# Editing a nanobody against sigma-70 region 2

Target, sigma-70 region 2 from Cyanophyceae: MNTPVKQNVKLETLKLFQEYEKNPKTRLRNKILELNFGLVRREAHHWVHQCPESYEDLVQVGSLGLIRAIERFSIGKGHAFSSFAIPYIRGEIQHYLREKNIQFVFPDAG

Starting nanobody: DVQLQASGGGSVQAGGSLRLSCVASQNISDFFVAGWYRQVPGSQRERVALIILTHEYYAGSVEGRFTISRDNAKNSIYLQMNNLKPEDSAVYYCRAISYRPYWGQGTQVTVSS

The predicted pose of the binder on its target:
Amino acid sequence: MNTPVKQNVKLETLKLFQEYEKNPKTRLRNKILELNFGLVRREAHHWVHQCPESYEDLVQVGSLGLIRAIERFSIGKGHAFSSFAIPYIRGEIQHYLREKNIQFVFPDAG
Amino acid sequence: DVQLQASGGGSVQAGGSLRLSCVASQNISDFFVAGWYRQVPGSQRERVALIILTHEYYAGSVEGRFTISRDNAKNSIYLQMNNLKPEDSAVYYCRAISYRPYWGQGTQVTVSS
Repeated sequence: MNTPVKQNVKLETLKLFQEYEKNPKTRLRNKILELNFGLVRREAHHWVHQCPESYEDLVQVGSLGLIRAIERFSIGKGHAFSSFAIPYIRGEIQHYLREKNIQFVFPDAG
Repeated sequence: DVQLQASGGGSVQAGGSLRLSCVASQNISDFFVAGWYRQVPGSQRERVALIILTHEYYAGSVEGRFTISRDNAKNSIYLQMNNLKPEDSAVYYCRAISYRPYWGQGTQVTVSS
């Protein structure tokens, strides 16, 4: 069961994307980013306990990933934005950590 | 492309205050990150204060003494520095991110005891 706040975020995000697809202004991108910033904070919070990098650096990096997801998302393809965006956020953070040669806590697949 | 011009540095006695300004050549409402970093000779540039969207973050060494702000109408990012200490002496750089990071030129802050 969705809480009213969580459902409001999904609906508002959809409305913003409908407007953004018609007129892709940076102001609208930043509104979508703000509304979905929790995705970045959650990912950054996960990684901050597994590496020496600061939370703020991880948030900045993850936010770039979320921006890339916003620019590539299409509302007509049947995906929820959050599911589409998480790989972009995670991928950007993982790339950053790899460039810094930081060990991950992931088990390797043999 | 995007230019950031930092100013407001100077010399001040410990306990004093300074206000740094950073003026952008483009509308700062397009930036989702705005911030201030500082560097002493021989050290890495360190994060002082950030605004990420509407959220403010401060280095522990400056929390309670420094305040970051932005004024979209003036395309400006500010750092109000109160109760300054000699350890705050550094070159201060503003930073902003829209699609990639941008740096301003540094402004020197010197705090004498």

The site is mostly helical, mixing hydrophobic residues such as the target's Leu33, Phe37 and Leu64 with charged ones such as its Arg29, Glu34 and Glu56. Numbering is sequential along each chain, not by an antibody scheme, and residues are the binder's unless assigned to the target. All structures and binding changes here are computed, not measured. Each mutant is built on and compared with the running best, initially the starting nanobody.

## Phenylalanine 32 to asparagine

Problem: Phe32, in CDR1, rests against target Leu33, Ser63, Leu64 and Ile67. How does this edit affect the thermodynamic favourability of binding?

Solution: Predicted favourability drops sharply, and the edit is discarded. No reliable bound arrangement emerges. A small polar amide probably cannot replace a ring on this hydrophobic patch.

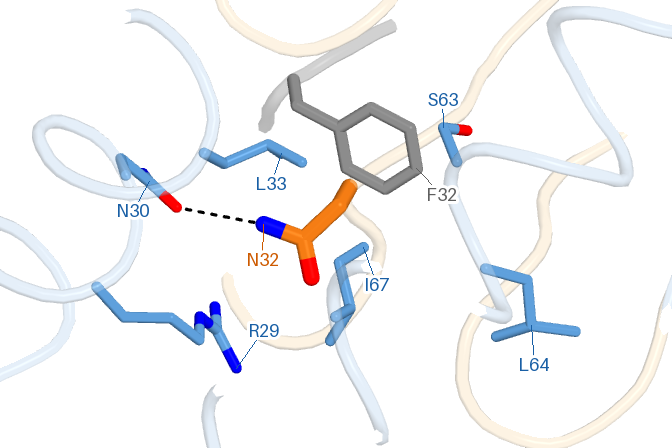
Phenylalanine 32 to asparagine near target Leu33, Ser63, Leu64 and Ile67, with the old side chain gray, the new orange and target residues blue. Here and below, any dashes link polar atoms that lie close in one sampled model; the text counts only contacts that most of the models share.

## Tyrosine 57 to threonine, isoleucine 97 to phenylalanine, tyrosine 99 to asparagine

Problem: Tyr57 (CDR2) lies against target Tyr55 and Glu56. In CDR3, Ile97 grazes target Gln60 and Leu64, while Tyr99 hydrogen-bonds to target Thr26 and contacts its Arg29 and Glu71. Does this mutant stick better?

Solution: No, predicted binding worsens, so it is dropped. Phe97 packs more fully, but Thr57 keeps only target Glu56, and Asn99 merely brushes target Leu64. Losing both tyrosine rings may outweigh the gain.

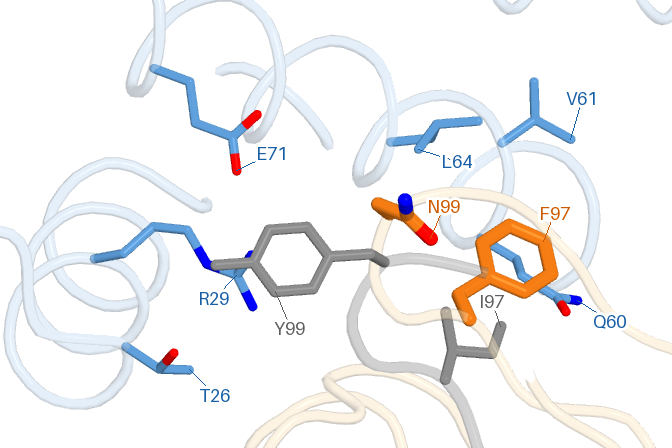
Tyrosine 99 to asparagine and isoleucine 97 to phenylalanine, with target Thr26, Arg29, Gln60, Leu64 and Glu71.

## Serine 29 to glutamate, valine 33 to methionine, threonine 54 to serine, tyrosine 57 to phenylalanine

Problem: In CDR1, Ser29's backbone bonds to target Asn30 and Val33 meets target Gln60. In CDR2, Thr54 hydrogen-bonds to target Glu34 and Tyr57 contacts target Tyr55 and Glu56. Do these edits compromise binding?

Solution: No, they are a predicted improvement and carry forward. Glu29 and Met33 keep the old contacts, Ser54 adds a backbone bond to target Glu34, and Phe57 additionally reaches target Phe37 and Val59. Broader hydrophobic packing may help, though no edit is isolated.

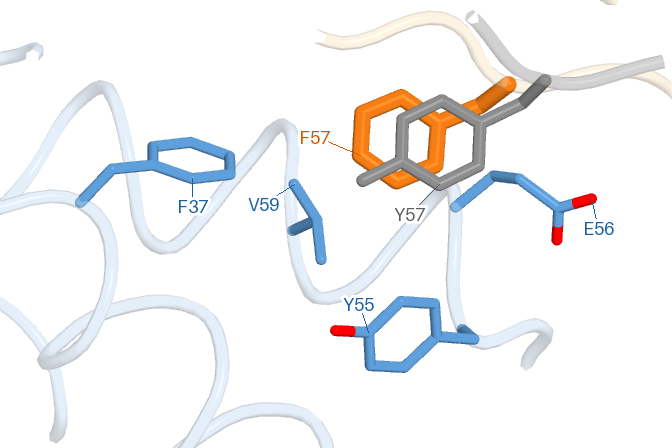
Tyrosine 57 to phenylalanine, with target Phe37, Tyr55, Glu56 and Val59.

## Phenylalanine 31 to asparagine, serine 54 to aspartate, tyrosine 58 to phenylalanine

Problem: Phe31 (CDR1) skims target Asn30, Ser54 hydrogen-bonds to target Glu34, and Tyr58 (CDR2) skims target Glu56. Should we expect a boost in binding?

Solution: No, expect a steep decline; the running best stands. Asn31 still skims, but Asp54 and Phe58 lose steady contact. Repulsion between Asp54 and target Glu34 is a plausible cause.

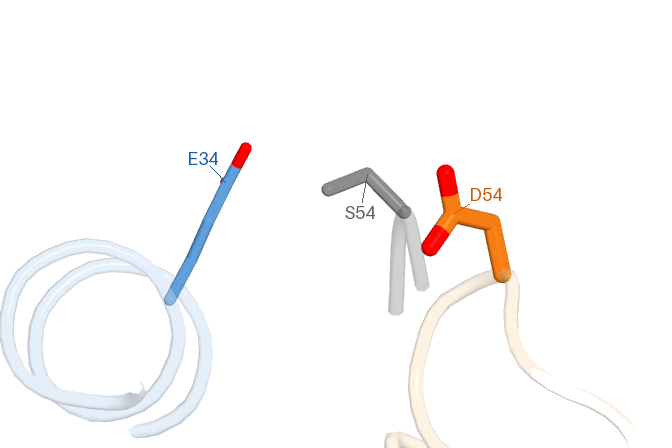
Serine 54 to aspartate, with target Glu34.

## Aspartate 30 to glutamate, phenylalanine 31 to glutamine, phenylalanine 32 to leucine, leucine 50 to phenylalanine

Problem: Asp30 (CDR1) contacts target Thr26, Phe31 grazes target Asn30, Phe32 covers its hydrophobic patch, and Leu50 (CDR2) meets target Gln60. How does the favourability of binding respond?

Solution: It goes down in the prediction, and nothing is kept. Glu30 adds a backbone bond to target Arg29, Phe50 adds target Glu56 and Val59, and Gln31 loses touch. Leu32 trades target Ser63 and Leu64 for Arg29, so poorer coverage of the patch may contribute.

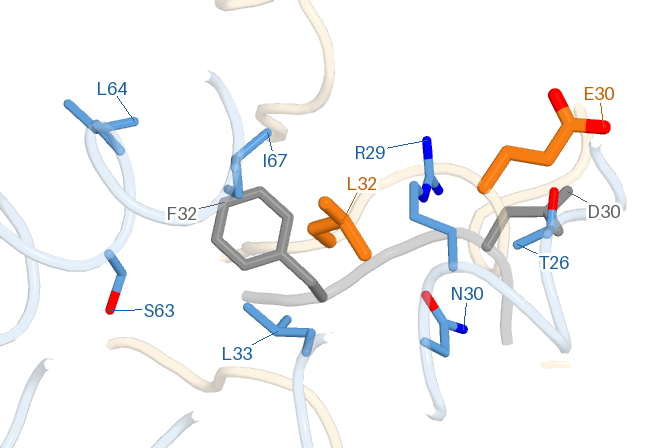
Phenylalanine 32 to leucine and aspartate 30 to glutamate, with target Thr26, Arg29, Leu33, Ser63, Leu64 and Ile67.

## Glutamate 56 to isoleucine, isoleucine 97 to tyrosine

Problem: The binder's Glu56 (CDR2) has no lasting target contact, and Ile97 just reaches target Leu64. Do these edits make the binder stick better?

Solution: Yes, modelled binding improves, and both join the running best. Ile56 remains out of contact, while Tyr97 packs against target Leu64. The larger ring plausibly fills a gap, although Ile56 could act indirectly.

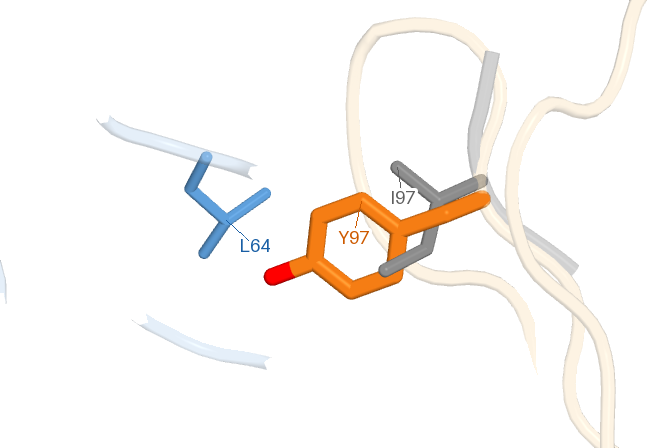
Isoleucine 97 to tyrosine, with target Leu64.

## Serine 98 to leucine

Problem: Ser98, in CDR3, makes a backbone hydrogen bond with target Arg29. Does leucine compromise binding?

Solution: No, it improves predicted binding and is kept. The bond persists, and Asp30 gains a backbone bond to target Asn30. Leucine makes no new contact to explain this, but may steady the loops.

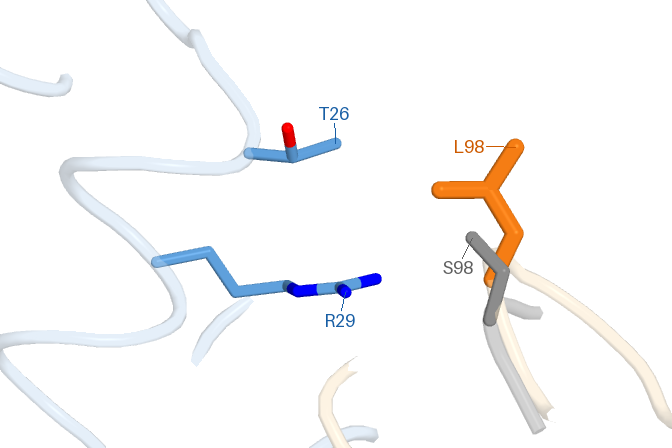
Serine 98 to leucine, with target Thr26 and Arg29.

## Aspartate 30 to tyrosine

Problem: Asp30 touches and hydrogen-bonds to target Thr26, with backbone bonds to target Arg29 and Asn30. Is a boost likely?

Solution: No, a decline is predicted, so Asp30 stays. Tyr30 still touches target Thr26 but keeps only the bond to target Arg29. The bulky ring may fit poorly here.

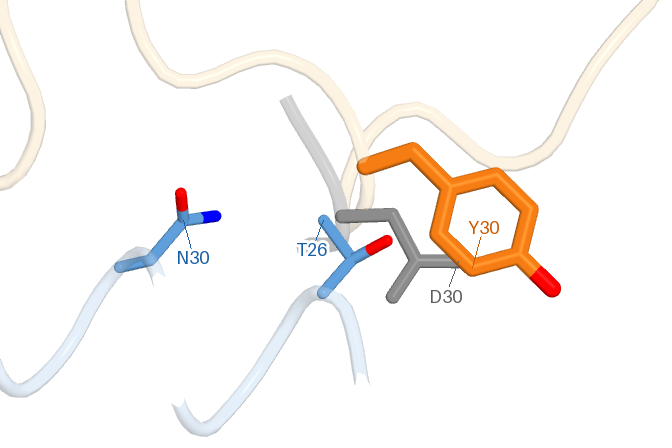
Aspartate 30 to tyrosine, with target Thr26 and Asn30.

## Leucine 50 to phenylalanine, tyrosine 58 to arginine

Problem: Leu50 leans on target Gln60, and Tyr58 brushes target Glu56. What happens to the favourability of binding?

Solution: Computed favourability falls, and both edits are dropped. The new residues repeat the old contacts, with no salt bridge from Arg58, and framework Arg47 stops packing against target Glu56. These small shifts leave the cause unclear.

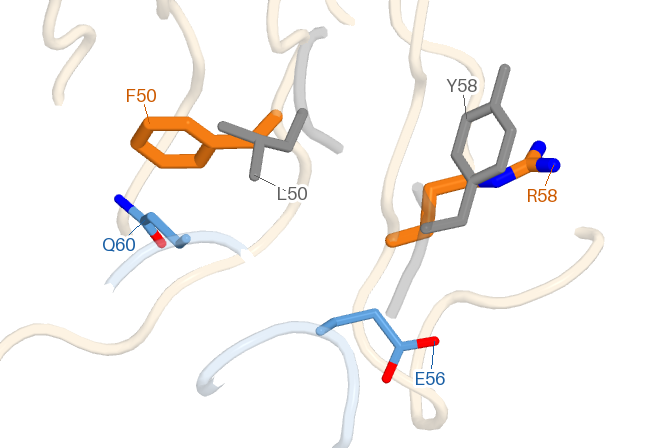
Leucine 50 to phenylalanine and tyrosine 58 to arginine, with target Glu56 and Gln60.

## Alanine 34 to methionine, tyrosine 97 to phenylalanine, proline 101 to glycine

Problem: Tyr97 rests on target Leu64, while Ala34 (CDR1) and Pro101 (CDR3) make no steady target contact. Does this mutant hold on better?

Solution: Yes, predicted binding improves, making it the running best. Phe97 keeps target Leu64, Met34 and Gly101 stay out of contact, and Tyr99 regains target Glu71. CDR3 may settle differently, but the contacts cannot apportion credit.

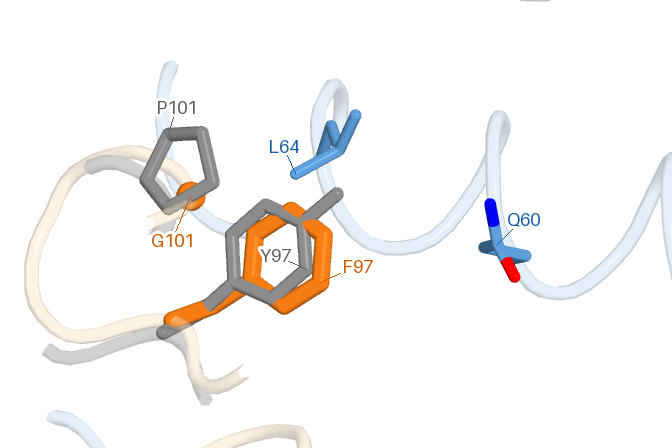
Tyrosine 97 to phenylalanine and proline 101 to glycine, with target Gln60 and Leu64.

## Phenylalanine 32 to tryptophan, phenylalanine 57 to threonine

Problem: Phe32 covers target Leu33, Ser63, Leu64 and Ile67, and Phe57 covers target Phe37, Glu56 and Val59. Does this pair compromise binding?

Solution: Yes, modelled binding suffers, and neither edit is kept. Trp32 retains the patch and adds target Arg29, but Met33 loses target Leu64 and Thr57 holds only target Glu56. Crowding at 32 or lost packing at 57 could be responsible.

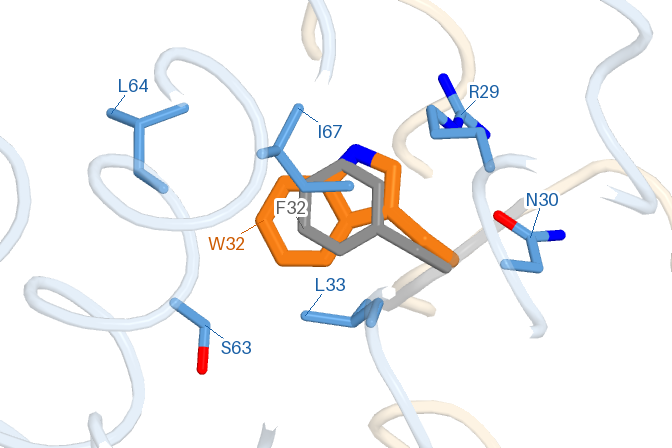
Phenylalanine 32 to tryptophan, with target Arg29, Leu33, Ser63, Leu64 and Ile67.

## Histidine 55 to asparagine, isoleucine 56 to lysine, glycine 101 to alanine

Problem: His55 (CDR2) hydrogen-bonds to target Glu34 and Arg41 and lies against its Phe37. Ile56 and Gly101 lack steady contacts. Should we expect stronger binding?

Solution: No, expect weaker binding; the mutant is set aside. Asn55 loses target Glu34 but keeps the other partners, while Lys56 and Ala101 gain none. Histidine may bridge the two charged residues better, though it is not changed alone.

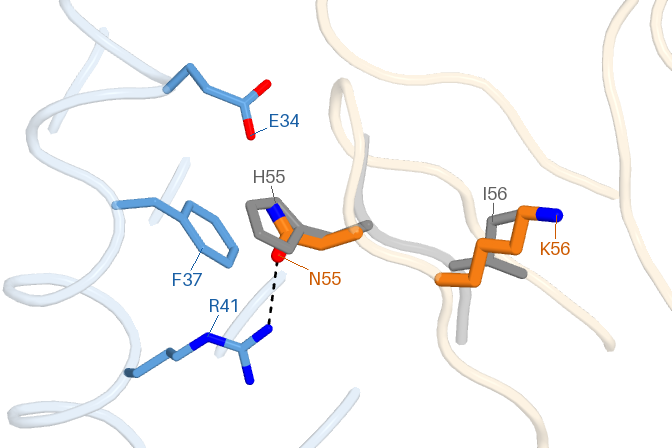
Histidine 55 to asparagine and isoleucine 56 to lysine, with target Glu34, Phe37 and Arg41.

## Aspartate 30 to leucine

Problem: In the running best, Asp30 forms a salt bridge with target Arg27 alongside its bonds to target Thr26, Arg29 and Asn30. How does leucine affect the favourability of binding?

Solution: It is essentially unaffected in the prediction, and Asp30 remains. Leu30 packs against target Thr26 and Arg27, keeping only the backbone bond to target Asn30. Packing may offset the lost polar contacts, suggesting that size matters more than charge here.

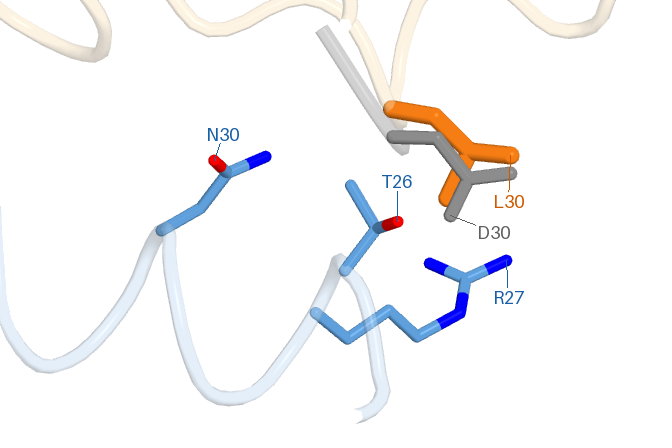
Aspartate 30 to leucine, with target Thr26, Arg27 and Asn30.

## Phenylalanine 32 to methionine

Problem: Phe32 spans target Leu33, Ser63, Leu64 and Ile67. Does methionine make the binder stick better?

Solution: No, predicted binding is much worse, so Phe32 stays. Met32 keeps target Leu33 and Ile67 and gains Arg29, but leaves Ser63 and Leu64. A flexible chain apparently cannot match the broad, flat ring.

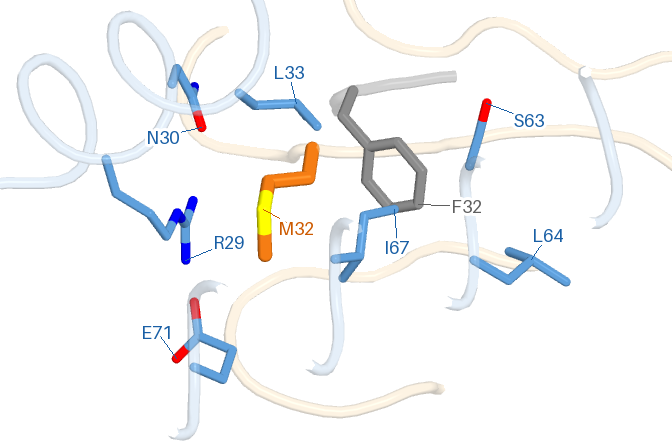
Phenylalanine 32 to methionine, with target Arg29, Leu33, Ser63, Leu64 and Ile67.

## Asparagine 27 to glutamate, serine 54 to tyrosine, leucine 98 to glutamate

Problem: Asn27 (CDR1) grazes target Arg27, Ser54 hydrogen-bonds to target Glu34, and Leu98's backbone bonds to target Arg29. Do these edits compromise binding?

Solution: Yes, according to the prediction, and they are dropped. Glu27 gains a salt bridge to target Arg27 and Glu98 keeps the backbone bond, but Tyr54 only packs against target Glu34. Losing serine's hydrogen bonds may outweigh the new charge pair.

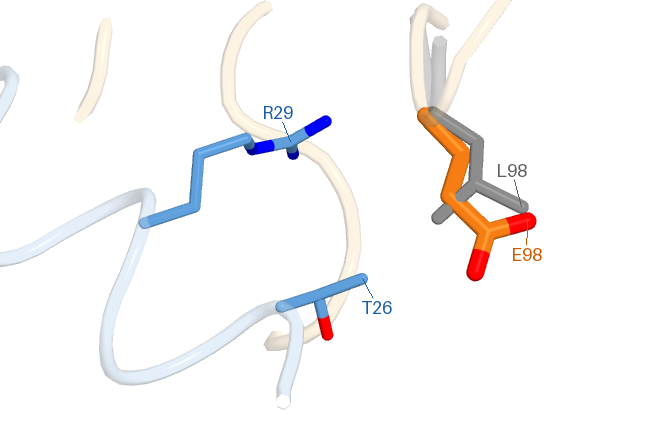
Leucine 98 to glutamate, with target Thr26 and Arg29.

## Phenylalanine 32 to isoleucine

Problem: Phe32 sits on target Leu33, Ser63, Leu64 and Ile67. Should we expect isoleucine to boost binding?

Solution: No, expect a large decline; the running best is unchanged. Like leucine and methionine, Ile32 contacts target Arg29, Leu33 and Ile67 while missing Ser63 and Leu64. Hydrophobicity alone seems insufficient.

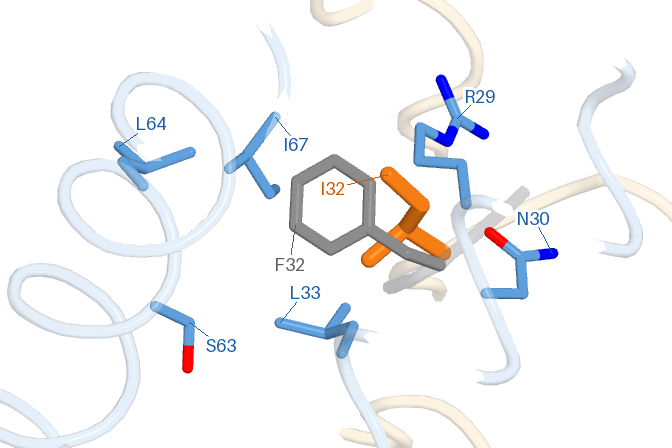
Phenylalanine 32 to isoleucine, with target Arg29, Leu33, Ser63, Leu64 and Ile67.

## The overall best

The best design carries Glu29, Met33, Met34, Ser54, Ile56, Phe57, Phe97, Leu98 and Gly101. It is predicted to bind far better than the start, with a confidently modelled interface.

Final sequence: DVQLQASGGGSVQAGGSLRLSCVASQNIEDFFMMGWYRQVPGSQRERVALIILSHIFYAGSVEGRFTISRDNAKNSIYLQMNNLKPEDSAVYYCRAFLYRGYWGQGTQVTVSS

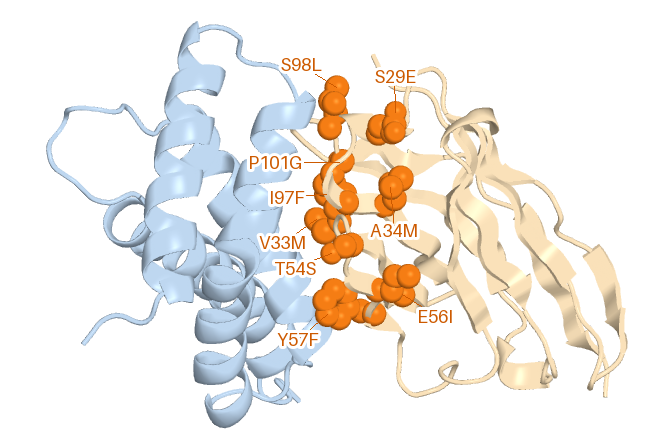
The final complex, with the target pale blue, the binder pale orange and side chains differing from the start as orange spheres.

## What this target wants

The predictions favour phenylalanine at binder position 32 most clearly, covering target Leu33, Ser63, Leu64 and Ile67. Asparagine, methionine and isoleucine each cost heavily there. With less certainty, because the edits come in groups, they favour rings at 57, against target Phe37 and Val59, at 97, against target Leu64, and at 99, against target Thr26 and Glu71.

Around target Glu34, they favour a small hydroxyl side chain at binder position 54 and histidine at 55. Position 98 bonds through its backbone yet does better with leucine than serine, and position 30 accepts aspartate or leucine.

The predictions argue against tyrosine at 30 and, more tentatively, against aspartate or tyrosine at 54, threonine at 57 and phenylalanine at 50.